# Designing a minibinder for an OmpH family protein

The target is an OmpH family outer membrane protein from Bacteroidota.

Target sequence: MKKLSILFLSTFFLFSCNQGKTAFVDSLKLLKDYKETQDIQKKFEKKSDSLKAGFDALSQNFQKDVQDYQSKMAKMSDKVKQETEQNLVGRQQQIQQMQQVEGQRFQQESQASMDSLLSKVKKFVSQYGKDNGYDYIFGSNETQNILYGSEKNDITATILEALNKAYETKK

Starting minibinder sequence: MSAKERARERLEKFLSKHYPDRAEEYMKGFDKIAEKGDLEDVLYKFMFYLIDVLPPNDPEKVNKAMDLVIEIIDELD

Computed backbone of the complex, before any changes:
């Protein structure tokens, strides 16, 4: 009876002695230094610059046409003045509406691209953990969810190198 | 048929129906813009061109034209 109880306790201690492999990544640094993140940012910078240049040109053409109208209006009939003013107002409204539409579409596309990238990175890190025998890999974020992590458990650089290699190979 | 050629056909069909008197002029504008750049750049430049040249007296029709250009841009993704 007592020998069975001692053996049962010893068996219980053996099952409770489980040492897991853990690590963490600095998620902000990982995304910042990941080449696909940088390529997506460059894509949206180019798109932003192209949109700005297009709307700046529309605004300049509109202002030129306003100035031209102001210089000629004294020689115009009341009917031609009214028609010209209606056309200028209509054009201004179309420019403003398209700025709002394209601004919203740009924000939505930019956010969707970054969300998709984050999902891809999470899947990559998950698979990396499986392949390398990790029980947990923790991501730090701007909410300070990790107050301390030792350097030996920081695998940010290792994950980043693997991510960048996979991205460059797929390209 | 290339994506650029399909986009051109859709734009020409719309503009010929809704702006028959100037559709040929607008499509010459498309063709000039389309000489360089990828299709997305071409479609944005054509959108800006159309805002500048389409008569603003029928804003619903201008909106439909812009919606078509945007729809084609969105299909590229």
């Amino acid at each position: 009876m007592k020998k069975l109880s001692i053996l049962f306790l010893s068996t219980f201690f053996l099952f409770s002695c489980n040492q897991g492999k853990t690590a963490f990544v600095d998620s902000l640094k990982l995304l910042k230094d990941y080449k696909e993140t940088q390529d997506i940012q460059k894509k949206f910078e180019k798109k932003s610059d192209s949109l700005k240049a297009g709307f700046d040109a529309l605004s300049q053409n509109f202002q030129k046409d306003v100035q031209d109208y102001q210089s000629k209006m004294a020689k115009m009939s009341d009917k031609v003045k009214q028609e010209t003013e209606q056309n200028l107002v209509g054009r201004q409204q179309q420019i403003q509406q398209m700025q709002q539409v394209e601004g919203q579409r740009f924000q939505q596309e930019s956010q969707a691209s970054m969300d998709s990238l984050l999902s891809k990175v999470k899947k990559f890190v998950s698979q990396y953990g499986k392949d390398n025998g990790y029980d947990y890999i923790f991501g730090s974020n701007e909410t300070q969810n990790i107050l301390y992590g030792s350097e030996k458990n920081d695998i940010t650089a290792t994950i980043l190198e693997a991510l960048n290699k996979a991205y460059e190979t797929k390209k | 048929m290339s994506a650029k050629e399909r986009a051109r056909e859709r734009l020409e069909k719309f503009l010929s129906k809704h702006y028959p008197d100037r559709a040929e002029e607008y499509m010459k504008g498309f063709d000039k813009i389309a000489e360089k750049g990828d299709l997305e750049d071409v479609l944005y430049k054509f959108m800006f061109y159309l805002i500048d040249v389409l008569p603003p007296n029928d804003p619903e029709k201008v909106n439909k034209a812009m919606d078509l250009v945007i729809e084609i841009i969105d299909e590229l993704d």

Every structure here, and every verdict on whether binding rises, falls or holds, is computed rather than measured.

## Binder helices 2 and 3

Problem: How does K28A, in binder helix 2, compare with the starting design?

Solution: Predicted binding is essentially unchanged. Neither lysine nor alanine keeps a lasting contact with the target, although binder Asn63 gains a hydrogen bond to target Gln94. The starting design remains the current lead.

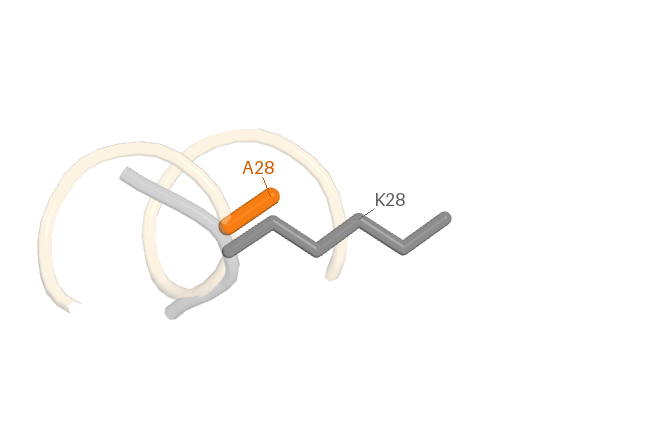
K28A has no target residue near enough to draw; close-ups show old side chains in gray, new ones in orange and target residues in blue. These views use one predicted model apiece and draw its polar contacts as dashes; a bond that most other predictions lack is treated as absent in the text.

Problem: What does F48L, in binder helix 3, do?

Solution: The variant is predicted to bind far more weakly and is dropped. Binder Phe48 lies against target Leu51, Gly54, Phe55 and Leu58, whereas the leucine variant cannot be placed reliably. Hydrophobicity alone seems insufficient: glycine leaves a hollow in the target helix that may suit a broad, flat ring.

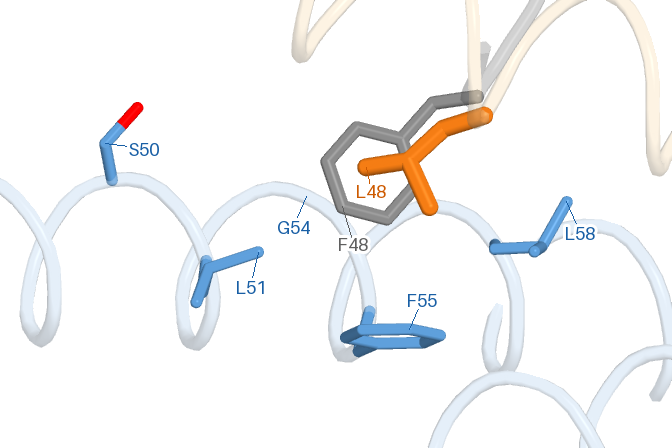
F48L with target Leu51, Gly54, Phe55 and Leu58.

Problem: How does F48Q fare at the same position?

Solution: It is strongly disfavored by the calculation and discarded. Again no dependable bound structure emerges. Glutamine lacks the ring and would bring a polar amide to a nonpolar patch.

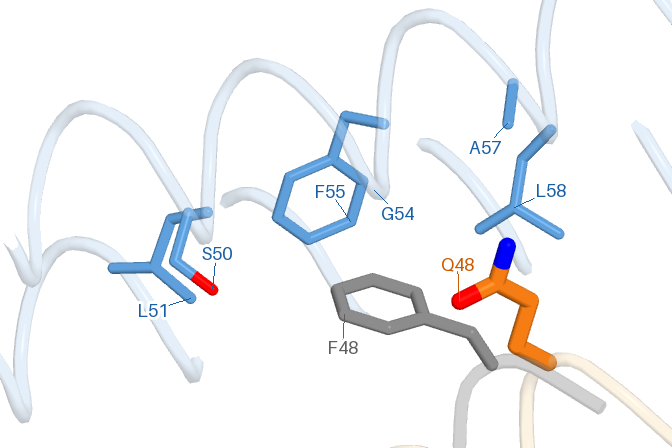
F48Q with target Leu51, Gly54, Phe55 and Leu58.

Problem: What follows from I51M, one turn along binder helix 3?

Solution: Predicted binding is weaker, so the current lead stays. Binder Ile51 touches target Leu58 and Met98, and methionine extends this to Gln94 and Ile95. Binder Pro56 also reaches target Arg91, but binder Tyr44 loses its hydrogen bond to target Lys47. That loss, or the cost of ordering a flexible side chain, may outweigh the wider contact.

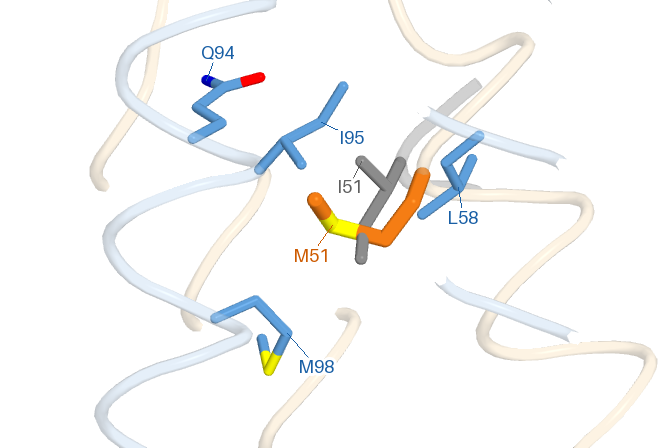
I51M with target Leu58, Gln94, Ile95 and Met98.

Problem: And what about I51L?

Solution: This variant outperforms in silico and becomes the current lead. Like isoleucine, leucine rests against target Leu58 and Met98. Binder Pro56 gains target Arg91, but it does so with methionine too, so the contacts do not explain the result. Leucine may fit more comfortably, and it generally suits helices better than isoleucine.

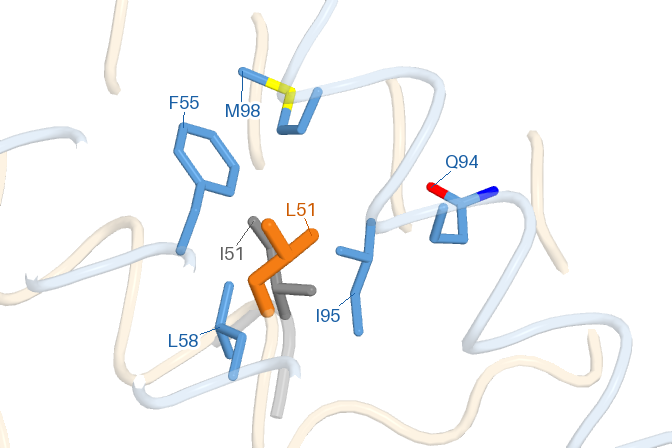
I51L with target Phe55, Leu58, Gln94, Ile95 and Met98.

## Around target Glu102

Problem: What is the effect of I73R, in binder helix 4?

Solution: The variant is predicted to bind more tightly and takes over as the current lead. Isoleucine only grazes target Arg105, while arginine forms a salt bridge with target Glu102. The new charge pair apparently outweighs any repulsion from the nearby Arg105.

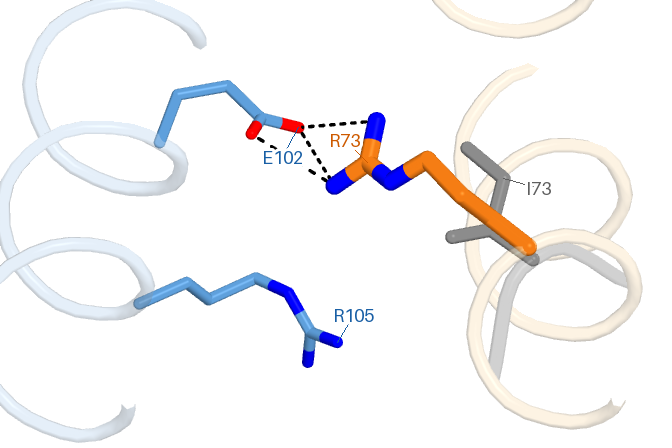
I73R with target Glu102 and Arg105.

Problem: How do S2T in the binder's N-terminal loop, G29A in helix 2 and M47Q in helix 3 perform together?

Solution: Predicted binding is stronger, and all three substitutions join the current lead. Binder positions 2 and 29 make no persistent target contact before or after. Met47 merely leans on target Glu102, whereas Gln47 hydrogen-bonds to it, a natural match for a carboxylate. Binder Asp38 and Asp41 also gain salt bridges to target Lys46, and binder Tyr44 meets target Ser50. No single substitution can be credited.

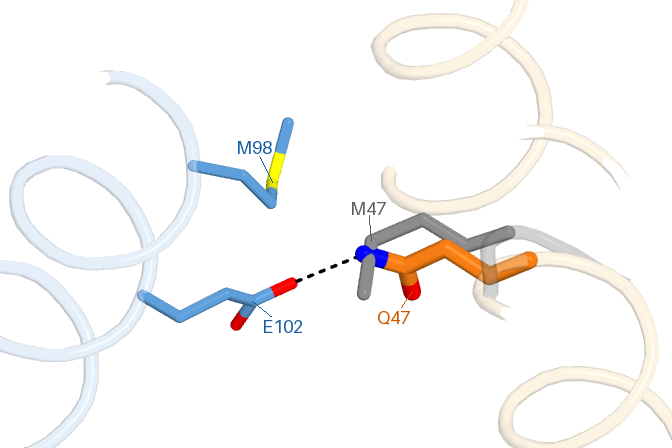
M47Q with target Met98 and Glu102.

## The ends of binder helix 4

Problem: What happens with P56L, in the loop leading to binder helix 4?

Solution: The variant underperforms badly in silico and is set aside. Proline nestles against target Asn87, Gly90 and Arg91, but leucine keeps only Arg91. The salt bridges from binder Asp38 and Asp41 to target Lys46 vanish, and binder Phe48 leaves target Leu51. In exchange, binder Gln47 and Phe48 reach target Met98, and binder Tyr44 hydrogen-bonds to the backbone of target Leu51. Such scattered changes suggest that proline's rigid ring helps position the whole binder.

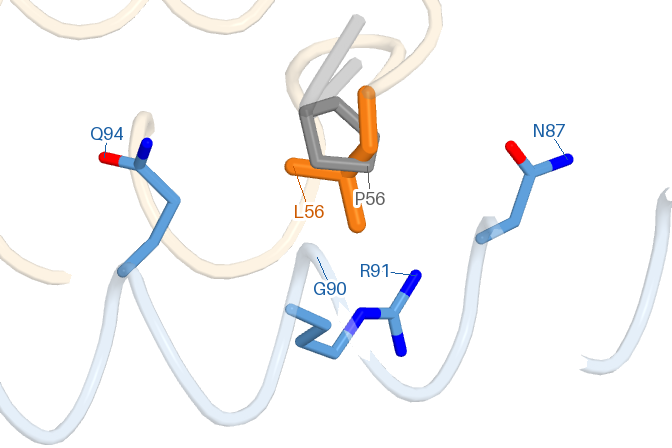
P56L with target Asn87, Gly90, Arg91 and Gln94.

Problem: How does P59Q, early in binder helix 4, compare?

Solution: Predicted binding holds about level, and the current lead is kept. Proline just brushes target Gln94. Glutamine lies against that residue and hydrogen-bonds to it and to the backbone of target Gly90. These bonds may only replace ones otherwise made with water.

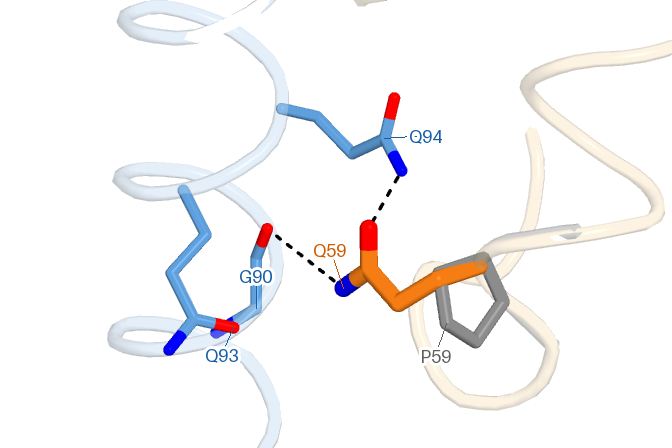
P59Q with target Gly90, Gln93 and Gln94.

Problem: What does D77E do at the binder's C-terminus?

Solution: The calculation shows no real preference, so Asp77 stays. Aspartate pairs with target Lys47, and the longer glutamate reaches Lys43 as well, but either acid sits near the similarly charged target Glu109. An extra salt bridge at a presumably mobile chain end seems to add little.

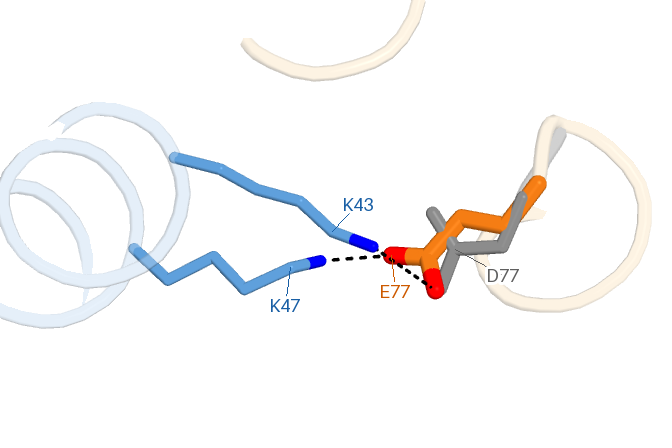
D77E with target Lys43 and Lys47.

## Across the faces of binder helices 3 and 4

Problem: What results from combining D38Y, in the loop before binder helix 3, with Q47A and F48A within that helix?

Solution: Predicted binding is much weaker, and the variant is rejected. It has no trustworthy bound structure. The substitutions remove the side chains that form a salt bridge to target Lys46, hydrogen-bond to target Glu102 and cover the patch around target Gly54. Losing Phe48 could suffice, given the earlier variants, but the effects cannot be separated.

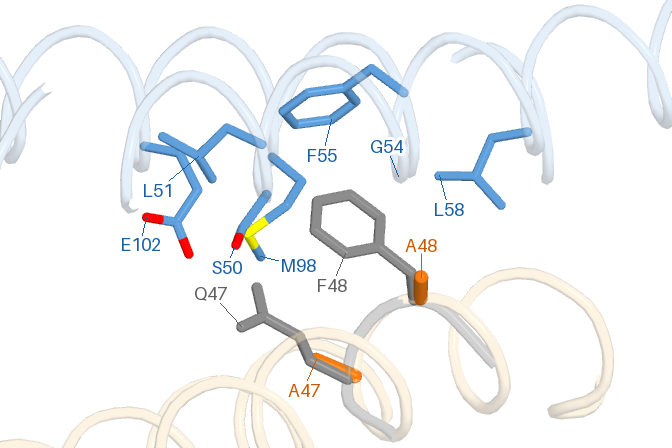
F48A and Q47A, with the variant laid onto the earlier design's pose, beside target Leu51, Gly54, Phe55, Leu58, Met98 and Glu102.

Problem: How does F48A fare alongside V62T and I70V, both in binder helix 4?

Solution: The calculation heavily disfavors this set, and none of it is kept. Binder Ala48 retains target Gly54 and Leu58 but loses Leu51 and Phe55. Binder Val62 and Ile70 sit against target Gln94 and Arg105 respectively, whereas their replacements only skim the surface. Binder Pro56 also slips off target Asn87 and Gly90. New contacts from binder Glu40 and Asp77 to target Lys47 and Lys43 do not appear to offset the thinner nonpolar packing.

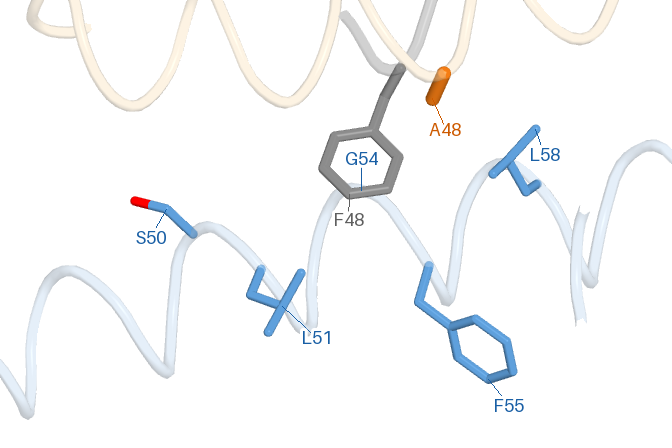
F48A with target Leu51, Gly54, Phe55 and Leu58.

Problem: What about Y19I, in a binder loop, with V62R and N63K in helix 4?

Solution: This variant is predicted to bind much more weakly, leaving the current lead in place. Binder position 19 has no regular target partner either way. Arg62 keeps valine's contact with target Gln94 and adds a hydrogen bond, but Lys63 loses asparagine's bond to target Gln97. Binder Tyr44 and Ile70 also part from target Ser50 and Arg105. Adjacent positive charges may disturb the fit, or losing Tyr19 may affect the fold; the cause is unresolved.

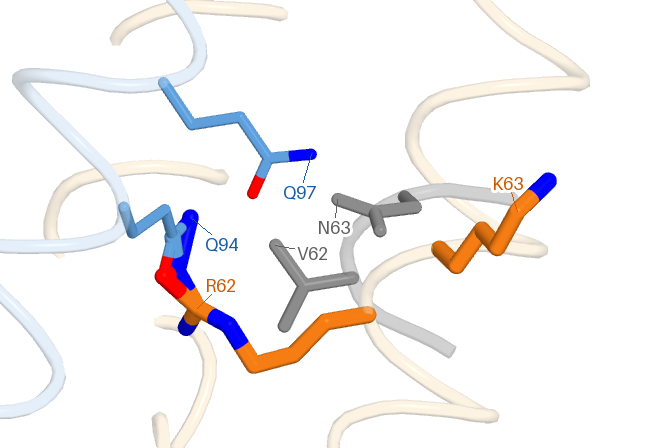
V62R and N63K with target Gln94 and Gln97.

Problem: What does R73I, restoring the binder's original residue, do in the current lead?

Solution: Predicted binding is far weaker, so Arg73 stays. The salt bridge to target Glu102 gives way to a glancing contact with Arg105. Binder Asp38 and Asp77 lose their bridges to target Lys46 and Lys47, although binder Tyr44 gains a hydrogen bond to target Arg105 and binder Gln47 reaches target Met98. Tested alone in both directions, arginine is favored each time, probably because it pairs with Glu102.

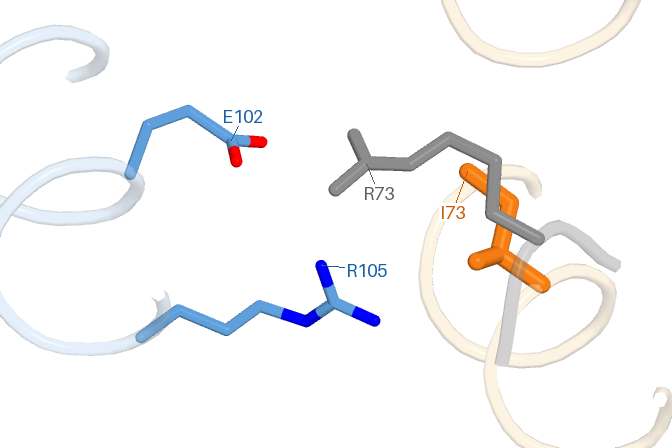
R73I with target Glu102 and Arg105.

Problem: How does F48Y, which adds a hydroxyl to the binder's ring, perform?

Solution: It underperforms in silico and is not adopted, though the drop is smaller than with leucine or glutamine. Tyrosine still covers target Gly54, Phe55 and Leu58 but loses Leu51. Binder Asp38 and Asp41 also release target Lys46, and binder Tyr44 leaves target Ser50. The ring probably preserves much of the fit, while the hydroxyl may shift it.

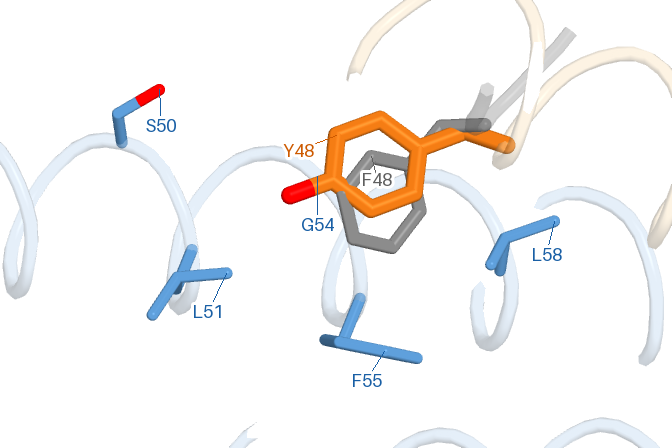
F48Y with target Leu51, Gly54, Phe55 and Leu58.

Problem: What is the outcome of Y44W and Q47S in binder helix 3, with M66F in helix 4?

Solution: The variant is sharply disfavored by the calculation and is not carried forward. Binder Trp44 keeps tyrosine's contact with target Leu51 but trades Ser50 for Glu102. The short Ser47 loses the hydrogen bond to target Glu102, while Phe66 touches target Met98 as methionine does. Binder Phe48 comes off target Leu51, and binder Asp38 and Asp41 off target Lys46. Bulkier rings may displace the helices, but no substitution is isolated.

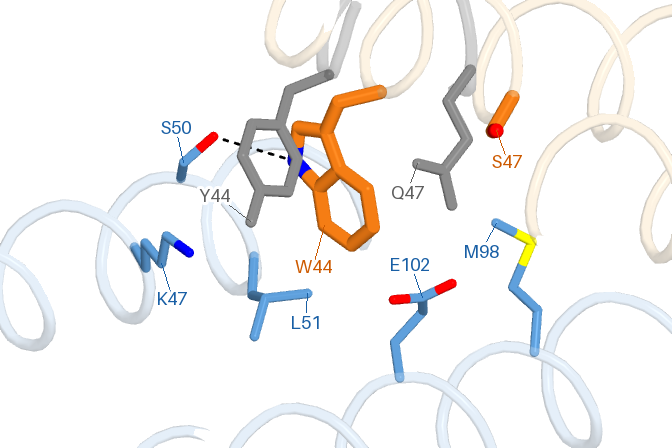
Y44W and Q47S with target Ser50, Leu51, Met98 and Glu102.

## What the target wants from a binder

The best design carries S2T, G29A, M47Q, I51L and I73R. It has a confidently modelled interface and is predicted to bind far more tightly than the starting design.

Final sequence: MTAKERARERLEKFLSKHYPDRAEEYMKAFDKIAEKGDLEDVLYKFQFYLLDVLPPNDPEKVNKAMDLVIEIRDELD

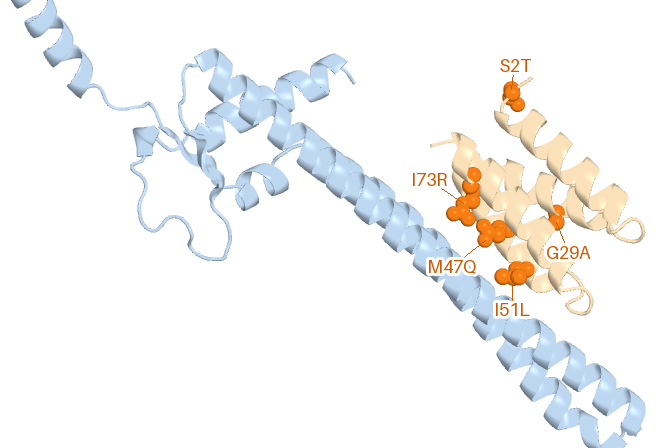
The final complex, with the target in pale blue, the binder in pale orange and side chains that differ from the start as orange spheres.

The predictions favor a closely fitted nonpolar center. Binder position 48 does best with phenylalanine, over target Leu51, Gly54, Phe55 and Leu58. Binder position 51 prefers leucine, against target Leu58 and Met98, and position 56 prefers proline to leucine beside target Gly90.

At the polar edge, they favor binder Arg73 paired with target Glu102. Binder Gln47 bonds to the same glutamate, though its own contribution is uncertain. Binder Asp38, Glu40, Asp41 and Asp77 complement target Lys46 and Lys47, while binder Asp52 and Asp74 pair with target Arg91 and Arg105; most of these acids are not tested alone. Binder Tyr44, Val62, Asn63, Met66 and Ile70 also line the interface and change only within disfavored combinations, so keeping them is the cautious choice.

The calculations argue against shrinking Phe48 or making it polar, putting methionine at binder position 51, and giving up Pro56 or Arg73. They offer no clear reward for extra polar contacts at binder positions 59 and 77.